Side-chain changes in a minibinder against a beta-lactamase hydrolase-like protein

The starting design was a 91-residue minibinder that laid its first helix across the phosphatase-like domain of a beta-lactamase hydrolase-like protein from Gammaproteobacteria. All structures and effects on binding described here came from computation and remain untested by experiment.

Target sequence: MLNDHPINVPNLCSPNPDTLACGLPSEQDLKDAAQKGIKTVINLCPVEETPPSEPEAVAQLGMTYINIPIRGPQDLTRDAAKQLAEIMDDCSNHPVLIHCRSANRVGALITLKEYWHEGKSQEEALAVGRRSGLTMLEQGVIEIMRQQPA

Starting binder sequence: GRRRKRYRARYSLPDGREILSAESEEDAELSVRGILRITAYFYAEEAFEKAPGEDRLRAAIYDDENRLLARFEVFYLPDTGKVELIPLPLR

Modelled complex:
Amino acid sequence: MLNDHPINVPNLCSPNPDTLACGLPSEQDLKDAAQKGIKTVINLCPVEETPPSEPEAVAQLGMTYINIPIRGPQDLTRDAAKQLAEIMDDCSNHPVLIHCRSANRVGALITLKEYWHEGKSQEEALAVGRRSGLTMLEQGVIEIMRQQPA
Amino acid sequence: GRRRKRYRARYSLPDGREILSAESEEDAELSVRGILRITAYFYAEEAFEKAPGEDRLRAAIYDDENRLLARFEVFYLPDTGKVELIPLPLR
């Protein structure tokens, strides 16, 4: 490779070869993601937590920008998880970079997607979520799954 | 349709200084006990980010009439990266 800069995003995880999960990327991180072939950036931050330049920066780099805002536990819903599943099931969107502030909300929503929409057990879904950045929110996600079974 | 109910989570240092106040809106059909725990877990990361160096906070959860519904000690466990809640009395 003639010029190779690794993506240096906070809390980088890769639950599978086509998916990166991370915290908030810088503009340089977005450039590096585009250079490495990322096609879609999925931002789970609400607008007020998002750098104002991010949607335009993603678009100018030739990537698709999608926002699924998760501000509070009320946003960790079956519909939000279904939206994520539909985006990720479309091979033309891959590879994807999914981010929030620290990857924790990414891991949470991925867990719920696996549990509600992909037929995984609670334990299997949590394992995917941990590979996708789930840490401090894990017990909260367990409680959500208890109250709202698949 | 589903009814919605608002809650407010207030995180403070053990000395009482407020760190974070956050609101959420939850499905009224869900268990209240579970909602209170989910709320306390959800905002803990932001609360600890606003209190660098702390591994213990207190959370108080209120309803939309400002009635105290729950209190927790909130512990950050650096060896696992997880948060633990220990219920506290309401008074």

Along that helix, the binder's Ile38 lay against the target's Pro73, Glu143 and Ile144, and its Phe42 sat among the target's Ile70 to Pro73, Leu76, Arg105 and Leu137. Farther on, the binder's Glu45 hydrogen-bonded to the target's Ser102 and Asn104, and its Glu49 formed a salt bridge with Arg101. The binder's second strand passed the target's Pro73 and Gln74, while its fourth and fifth strands met Met136.

Each trial changed the baseline, meaning the best design so far, and was compared with it. Changed residues always belong to the binder, and the partners they touch belong to the target.

Trial 1 combined E45A, K50R and K82V, and the predicted interaction was undermined. Ala45 rested on the target's Met136 and Leu137 but could not make the glutamate's hydrogen bonds to Ser102 and Asn104. Val82 gave up the lysine's salt bridge to the target's Glu138, and position 50 had no steady contact either way. The lost polar contacts may have mattered, but their effects could not be separated. The baseline stayed.

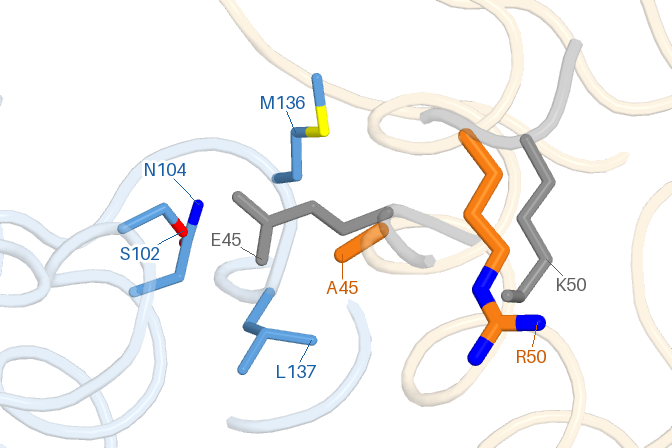
E45A and K50R with the target's Ser102, Asn104, Met136 and Leu137, showing old side chains in gray, new ones in orange and target residues in blue. In every panel, a dashed line is a polar contact in that particular model; the description keeps to bonds found in a majority of the models.

Once D15S, E26L and L30F were introduced in trial 2, the modeled interaction strengthened. Leu26 kept to the target's Pro73 and let go of Gln74, whose backbone the glutamate had hydrogen-bonded, while the binder's Arg4 and Glu25 formed hydrogen bonds there. The larger Phe30 covered the target's Gln147 as well as Gln148. Position 15 remained out of contact. Better nonpolar coverage at these edges was a plausible cause, and all three changes entered the baseline.

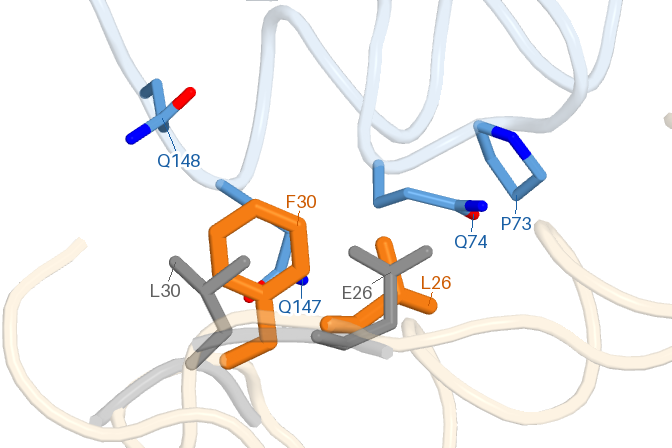
E26L and L30F with the target's Pro73, Gln74, Gln147 and Gln148.

The variant in trial 3, with S31D and E45T, showed a gain in predicted affinity. Asp31 retained the serine's hydrogen bonds to the target's Gln147, despite bringing a negative charge near Glu143. Thr45 stayed against the target's Met136 and lost Ser102 and Asn104. The contacts did not explain the gain, but they cautioned against blaming trial 1 on the Glu45 hydrogen bonds alone. Both changes were carried forward.

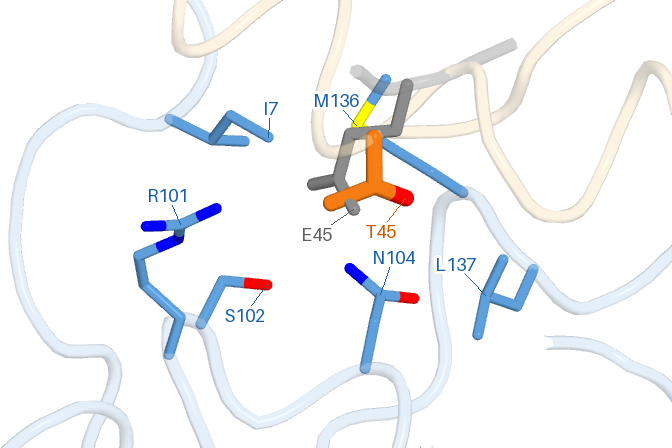
E45T with the target's Ser102, Asn104, Met136 and Leu137.

With S24A, Y43V and G53R in trial 4, the computed interaction was essentially undisturbed. Ala24 touched the target's Pro73 as serine had, and Arg53 only grazed Leu2 and His5. Val43 lost the tyrosine's contacts with the target's Gly72 and Pro73, suggesting that this ring was dispensable. None of the changes was kept.

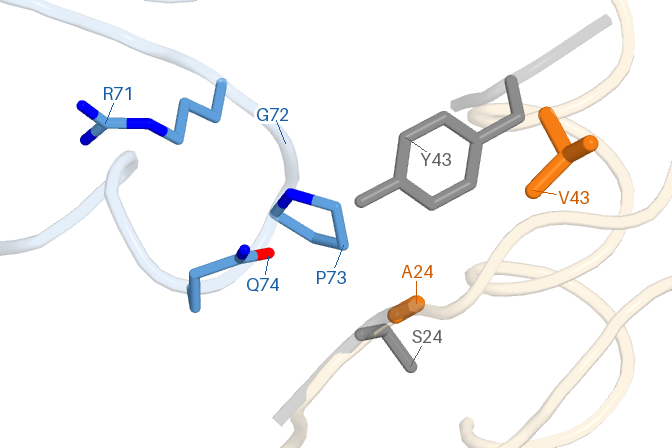
S24A and Y43V with the target's Arg71, Gly72, Pro73 and Gln74.

Once A44Y and E49T were made in trial 5, the predicted interaction weakened sharply. The variant could not be placed on the target with confidence, so its contacts were unknown. Glu49 had touched the target's Ile7 and paired with Arg101, a salt bridge that neutral threonine cannot form. Ala44 had made no steady contact, and a bulky tyrosine there may have crowded its surroundings. Either could have been responsible, and both were discarded.

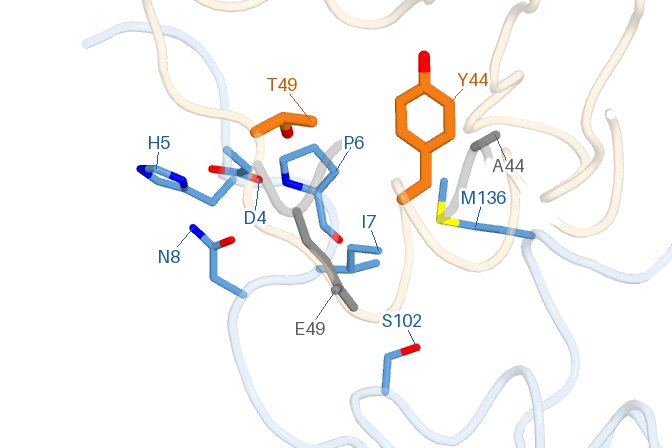
E49T and A44Y, laid onto the earlier design's pose, with the target's Ile7, Asn8, Ser102 and Met136.

Trial 6 tested F42V, F48L and P52L, and gave a large loss in predicted affinity. Val42 still touched the target's Gly72, Pro73 and Leu137 but no longer reached Ile70, Arg71, Leu76 or Arg105. Leu48 preserved the contact with the target's Met136, and position 52 lost only a faint touch on His5. An underfilled pocket at position 42 was the likeliest explanation, though that change was not isolated. The baseline was retained.

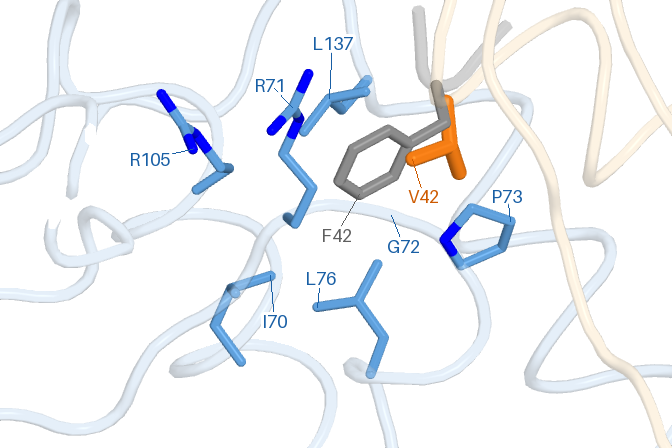
F42V with the target's Ile70, Arg71, Gly72, Pro73, Leu76, Arg105 and Leu137.

Due to I38Q alone, the modeled interaction in trial 7 was severely undermined. Gln38 remained against the target's Glu143 and Ile144 but lost Pro73. Isoleucine had offered a branched hydrocarbon surface to the proline ring and Ile144, and a polar amide was probably costly to bury between them. A new salt bridge from the binder's Arg37 to the target's Glu143 did not compensate, and Ile38 stayed.

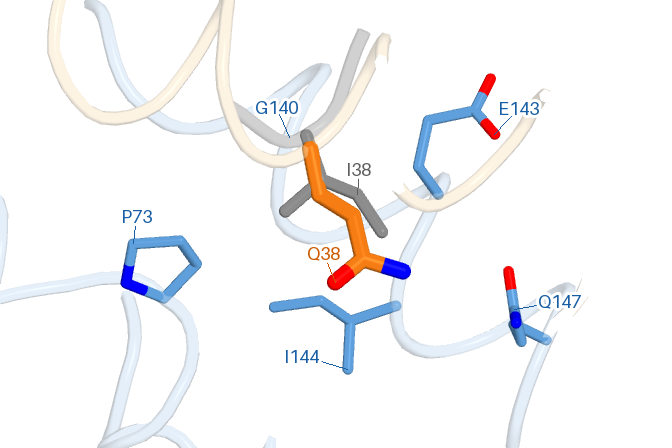
I38Q with the target's Pro73, Gly140, Glu143, Ile144 and Gln147.

Once E46L was introduced in trial 8, the predicted interaction strengthened. Glu46 had made no steady contact, whereas Leu46 lay against the target's Arg105. Arginine has a hydrocarbon stem beneath its charged tip, so it can make a good neighbor for leucine. The binder's Arg37 also gained a hydrogen bond to the target's Gln139 and its Thr45 reached Asn104, while its Glu49 lost the salt bridge to Arg101. E46L joined the baseline.

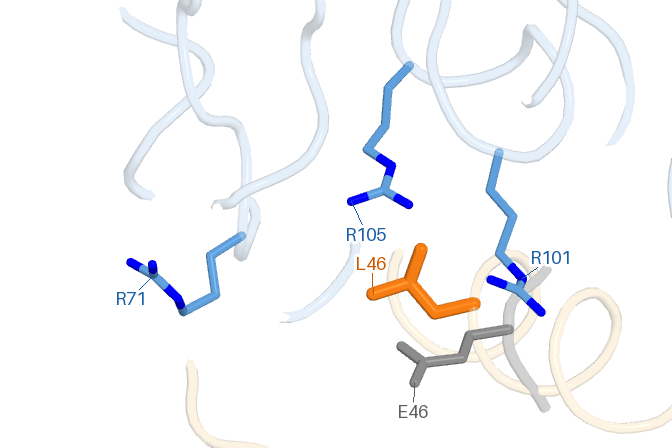
E46L with the target's Arg71, Arg101 and Arg105.

The variant in trial 9, carrying A51V, E54I and G81A, showed no appreciable change in predicted affinity. Positions 51 and 54 stayed clear of the target. Ala81 preserved the glycine's backbone hydrogen bonds to the target's Thr135 and Met136, and its methyl group touched Thr135 without evident benefit. The changes were not adopted.

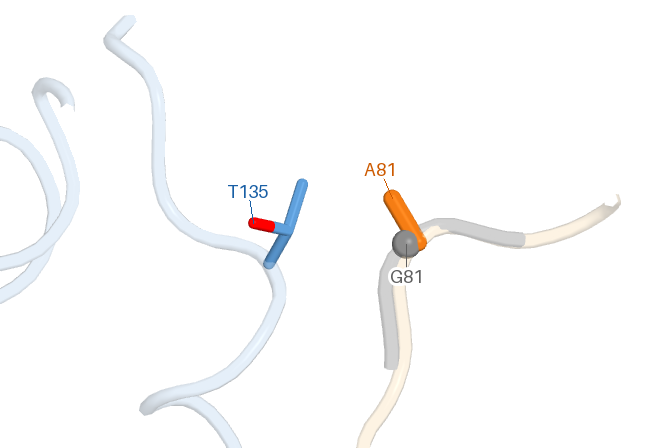
G81A with the target's Thr135.

With R4Q and F42M in trial 10, the computed interaction was largely undisturbed. Gln4 lost only a marginal contact with the target's Gln74. Met42 gave up the target's Ile70, Arg71 and Arg105 but held Gly72, Pro73, Leu137 and, unlike valine, Leu76. A long, flexible nonpolar side chain apparently filled enough of the pocket without a ring. The baseline stayed.

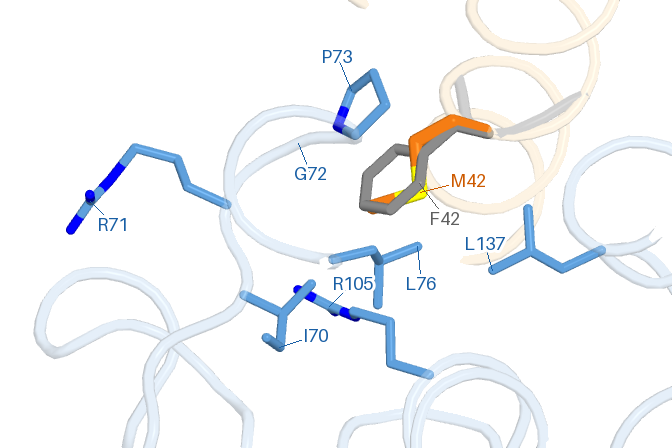
F42M with the target's Ile70, Arg71, Gly72, Pro73, Leu76, Arg105 and Leu137.

Once F30Q, I38H and D55M were introduced in trial 11, the modeled interaction weakened. Gln30 only brushed the target's Gln147 and Gln148, which phenylalanine had covered. His38 kept the isoleucine's partners, Pro73, Glu143 and Ile144, but set a polar ring among them. Position 55 made no steady contact. Replacing nonpolar side chains at 30 and 38 could each have contributed, in line with trials 2 and 7. The variant was dropped.

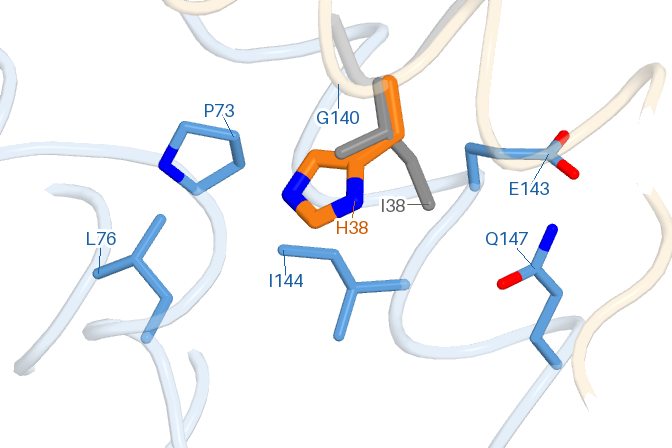
I38H with the target's Pro73, Leu76, Glu143 and Ile144.

Trial 12, with L46R and G53A, left predicted affinity about the same. Arg46 still lay against the target's Arg105, and it added a salt bridge to the target's Glu49 and a hydrogen bond to the Arg71 backbone. Repulsion from Arg105 may have offset these additions. Position 53 was out of contact before and after, and neither change was kept.

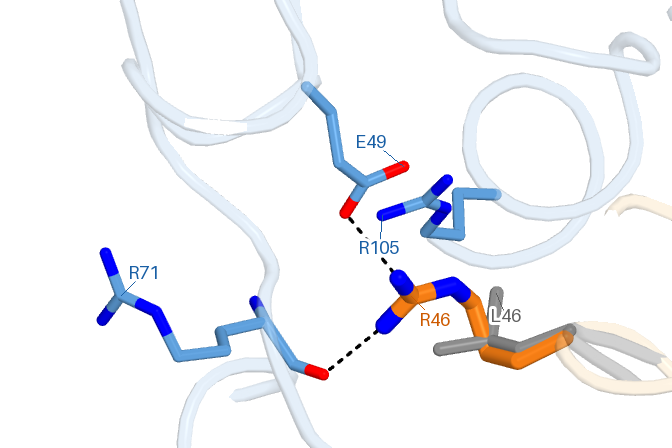
L46R with the target's Glu49, Arg71 and Arg105.

Due to F42I and Y43G, the predicted interaction in trial 13 was undermined. Like valine, Ile42 touched the target's Gly72, Pro73 and Leu137 but fell short of Leu76 and the ring's other partners. Gly43 lost the tyrosine's contacts, as Val43 had without apparent cost. This pointed toward position 42, although glycine could also have loosened the helix. The baseline was unchanged.

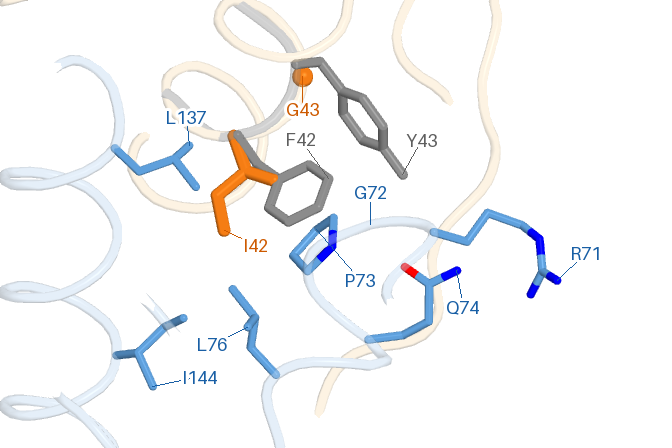
F42I and Y43G with the target's Gly72, Pro73, Leu76 and Leu137.

Once R37W, E49M and P52H were made in trial 14, the computed interaction weakened greatly, and no reliable bound arrangement emerged. In the baseline, Arg37 had hydrogen-bonded to the target's Gln139 and paired with Glu143. The binder's Glu49 had by then come to hydrogen-bond with the target's Ser102 and pair with Arg105, while Pro52 only grazed Asn8. Tryptophan and methionine could not reproduce those salt bridges, which may explain the loss. The changes were discarded.

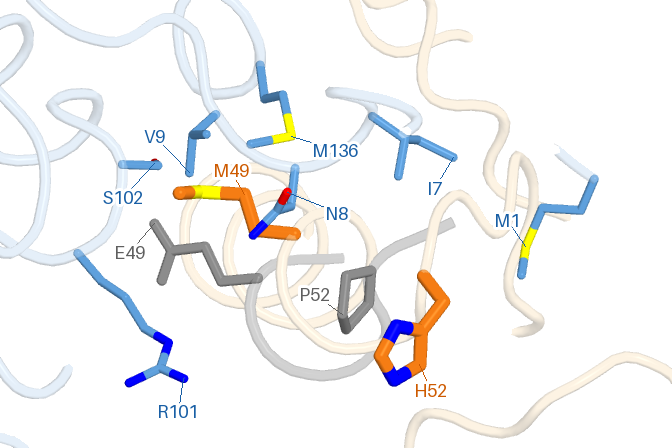
E49M and P52H, laid onto the earlier design's pose, with the target's Ile7, Asn8, Arg101 and Ser102.

The Y43F variant in trial 15 showed no real change in predicted affinity. Phe43 met the target's Gly72 and Pro73 just as tyrosine had, so the hydroxyl group seemed to contribute little. Tyr43 was retained.

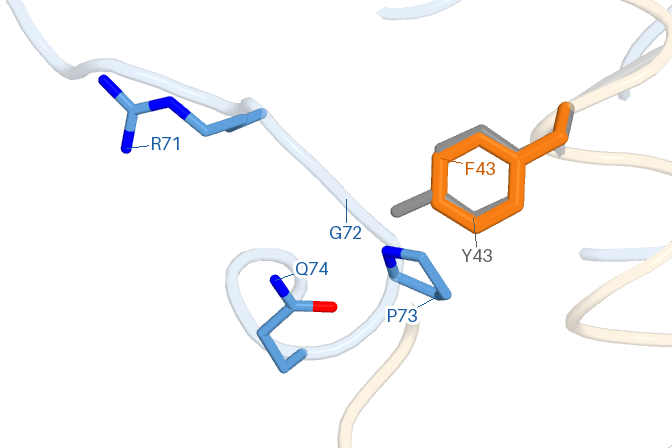
Y43F with the target's Arg71, Gly72, Pro73 and Gln74.

With Y43I in trial 16, the modeled interaction was again essentially undisturbed. Ile43 made no steady contact, and the binder's Leu46 lost its contact with the target's Arg105. Neither loss registered, which suggested that the ring at 43 was peripheral and that the Arg105 contact was not the whole benefit of E46L. The baseline stayed.

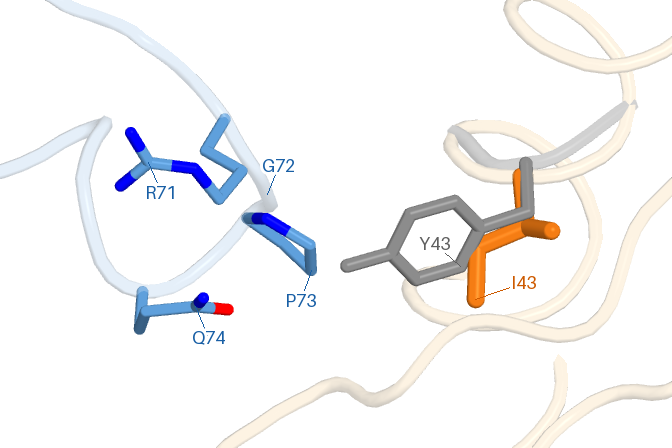
Y43I with the target's Arg71, Gly72, Pro73 and Gln74.

The best design overall was the one from trial 8, carrying D15S, E26L, L30F, S31D, E45T and E46L. It had a confidently modeled interface and was predicted to bind far better than the start.

Final binder sequence: GRRRKRYRARYSLPSGREILSAESELDAEFDVRGILRITAYFYATLAFEKAPGEDRLRAAIYDDENRLLARFEVFYLPDTGKVELIPLPLR

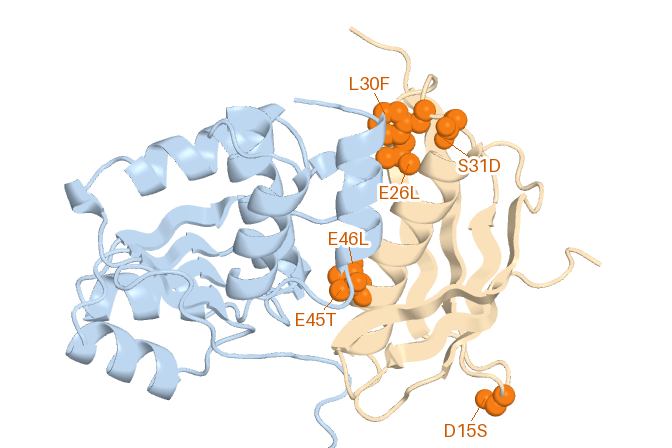
The whole final complex, with the target in pale blue, the binder in pale orange and the side chains that differ from the start as orange spheres.

For this target, the predictions favored a nonpolar center on the binder's first helix. Position 38 did best with isoleucine against the target's Pro73 and Ile144. Position 42 suited phenylalanine or methionine, both long enough to reach the target's Leu76. At 46, leucine beside the target's Arg105 was preferred to glutamate, and arginine served about as well. Position 43 accepted both aromatic and branched side chains.

Around that center, the favored design had Leu26 on the target's Pro73, Phe30 over Gln147 and Gln148, Asp31 bonded to Gln147, and Thr45 against Met136. It also kept Arg37, Glu49 and Lys82, paired with the target's Glu143, Arg105 and Glu138 respectively. These outer choices were less certain, because each was tested only alongside other changes. The predictions argued most clearly against polar side chains at 38, and more tentatively against short branched ones at 42 and the removal of the binder's acid at 49.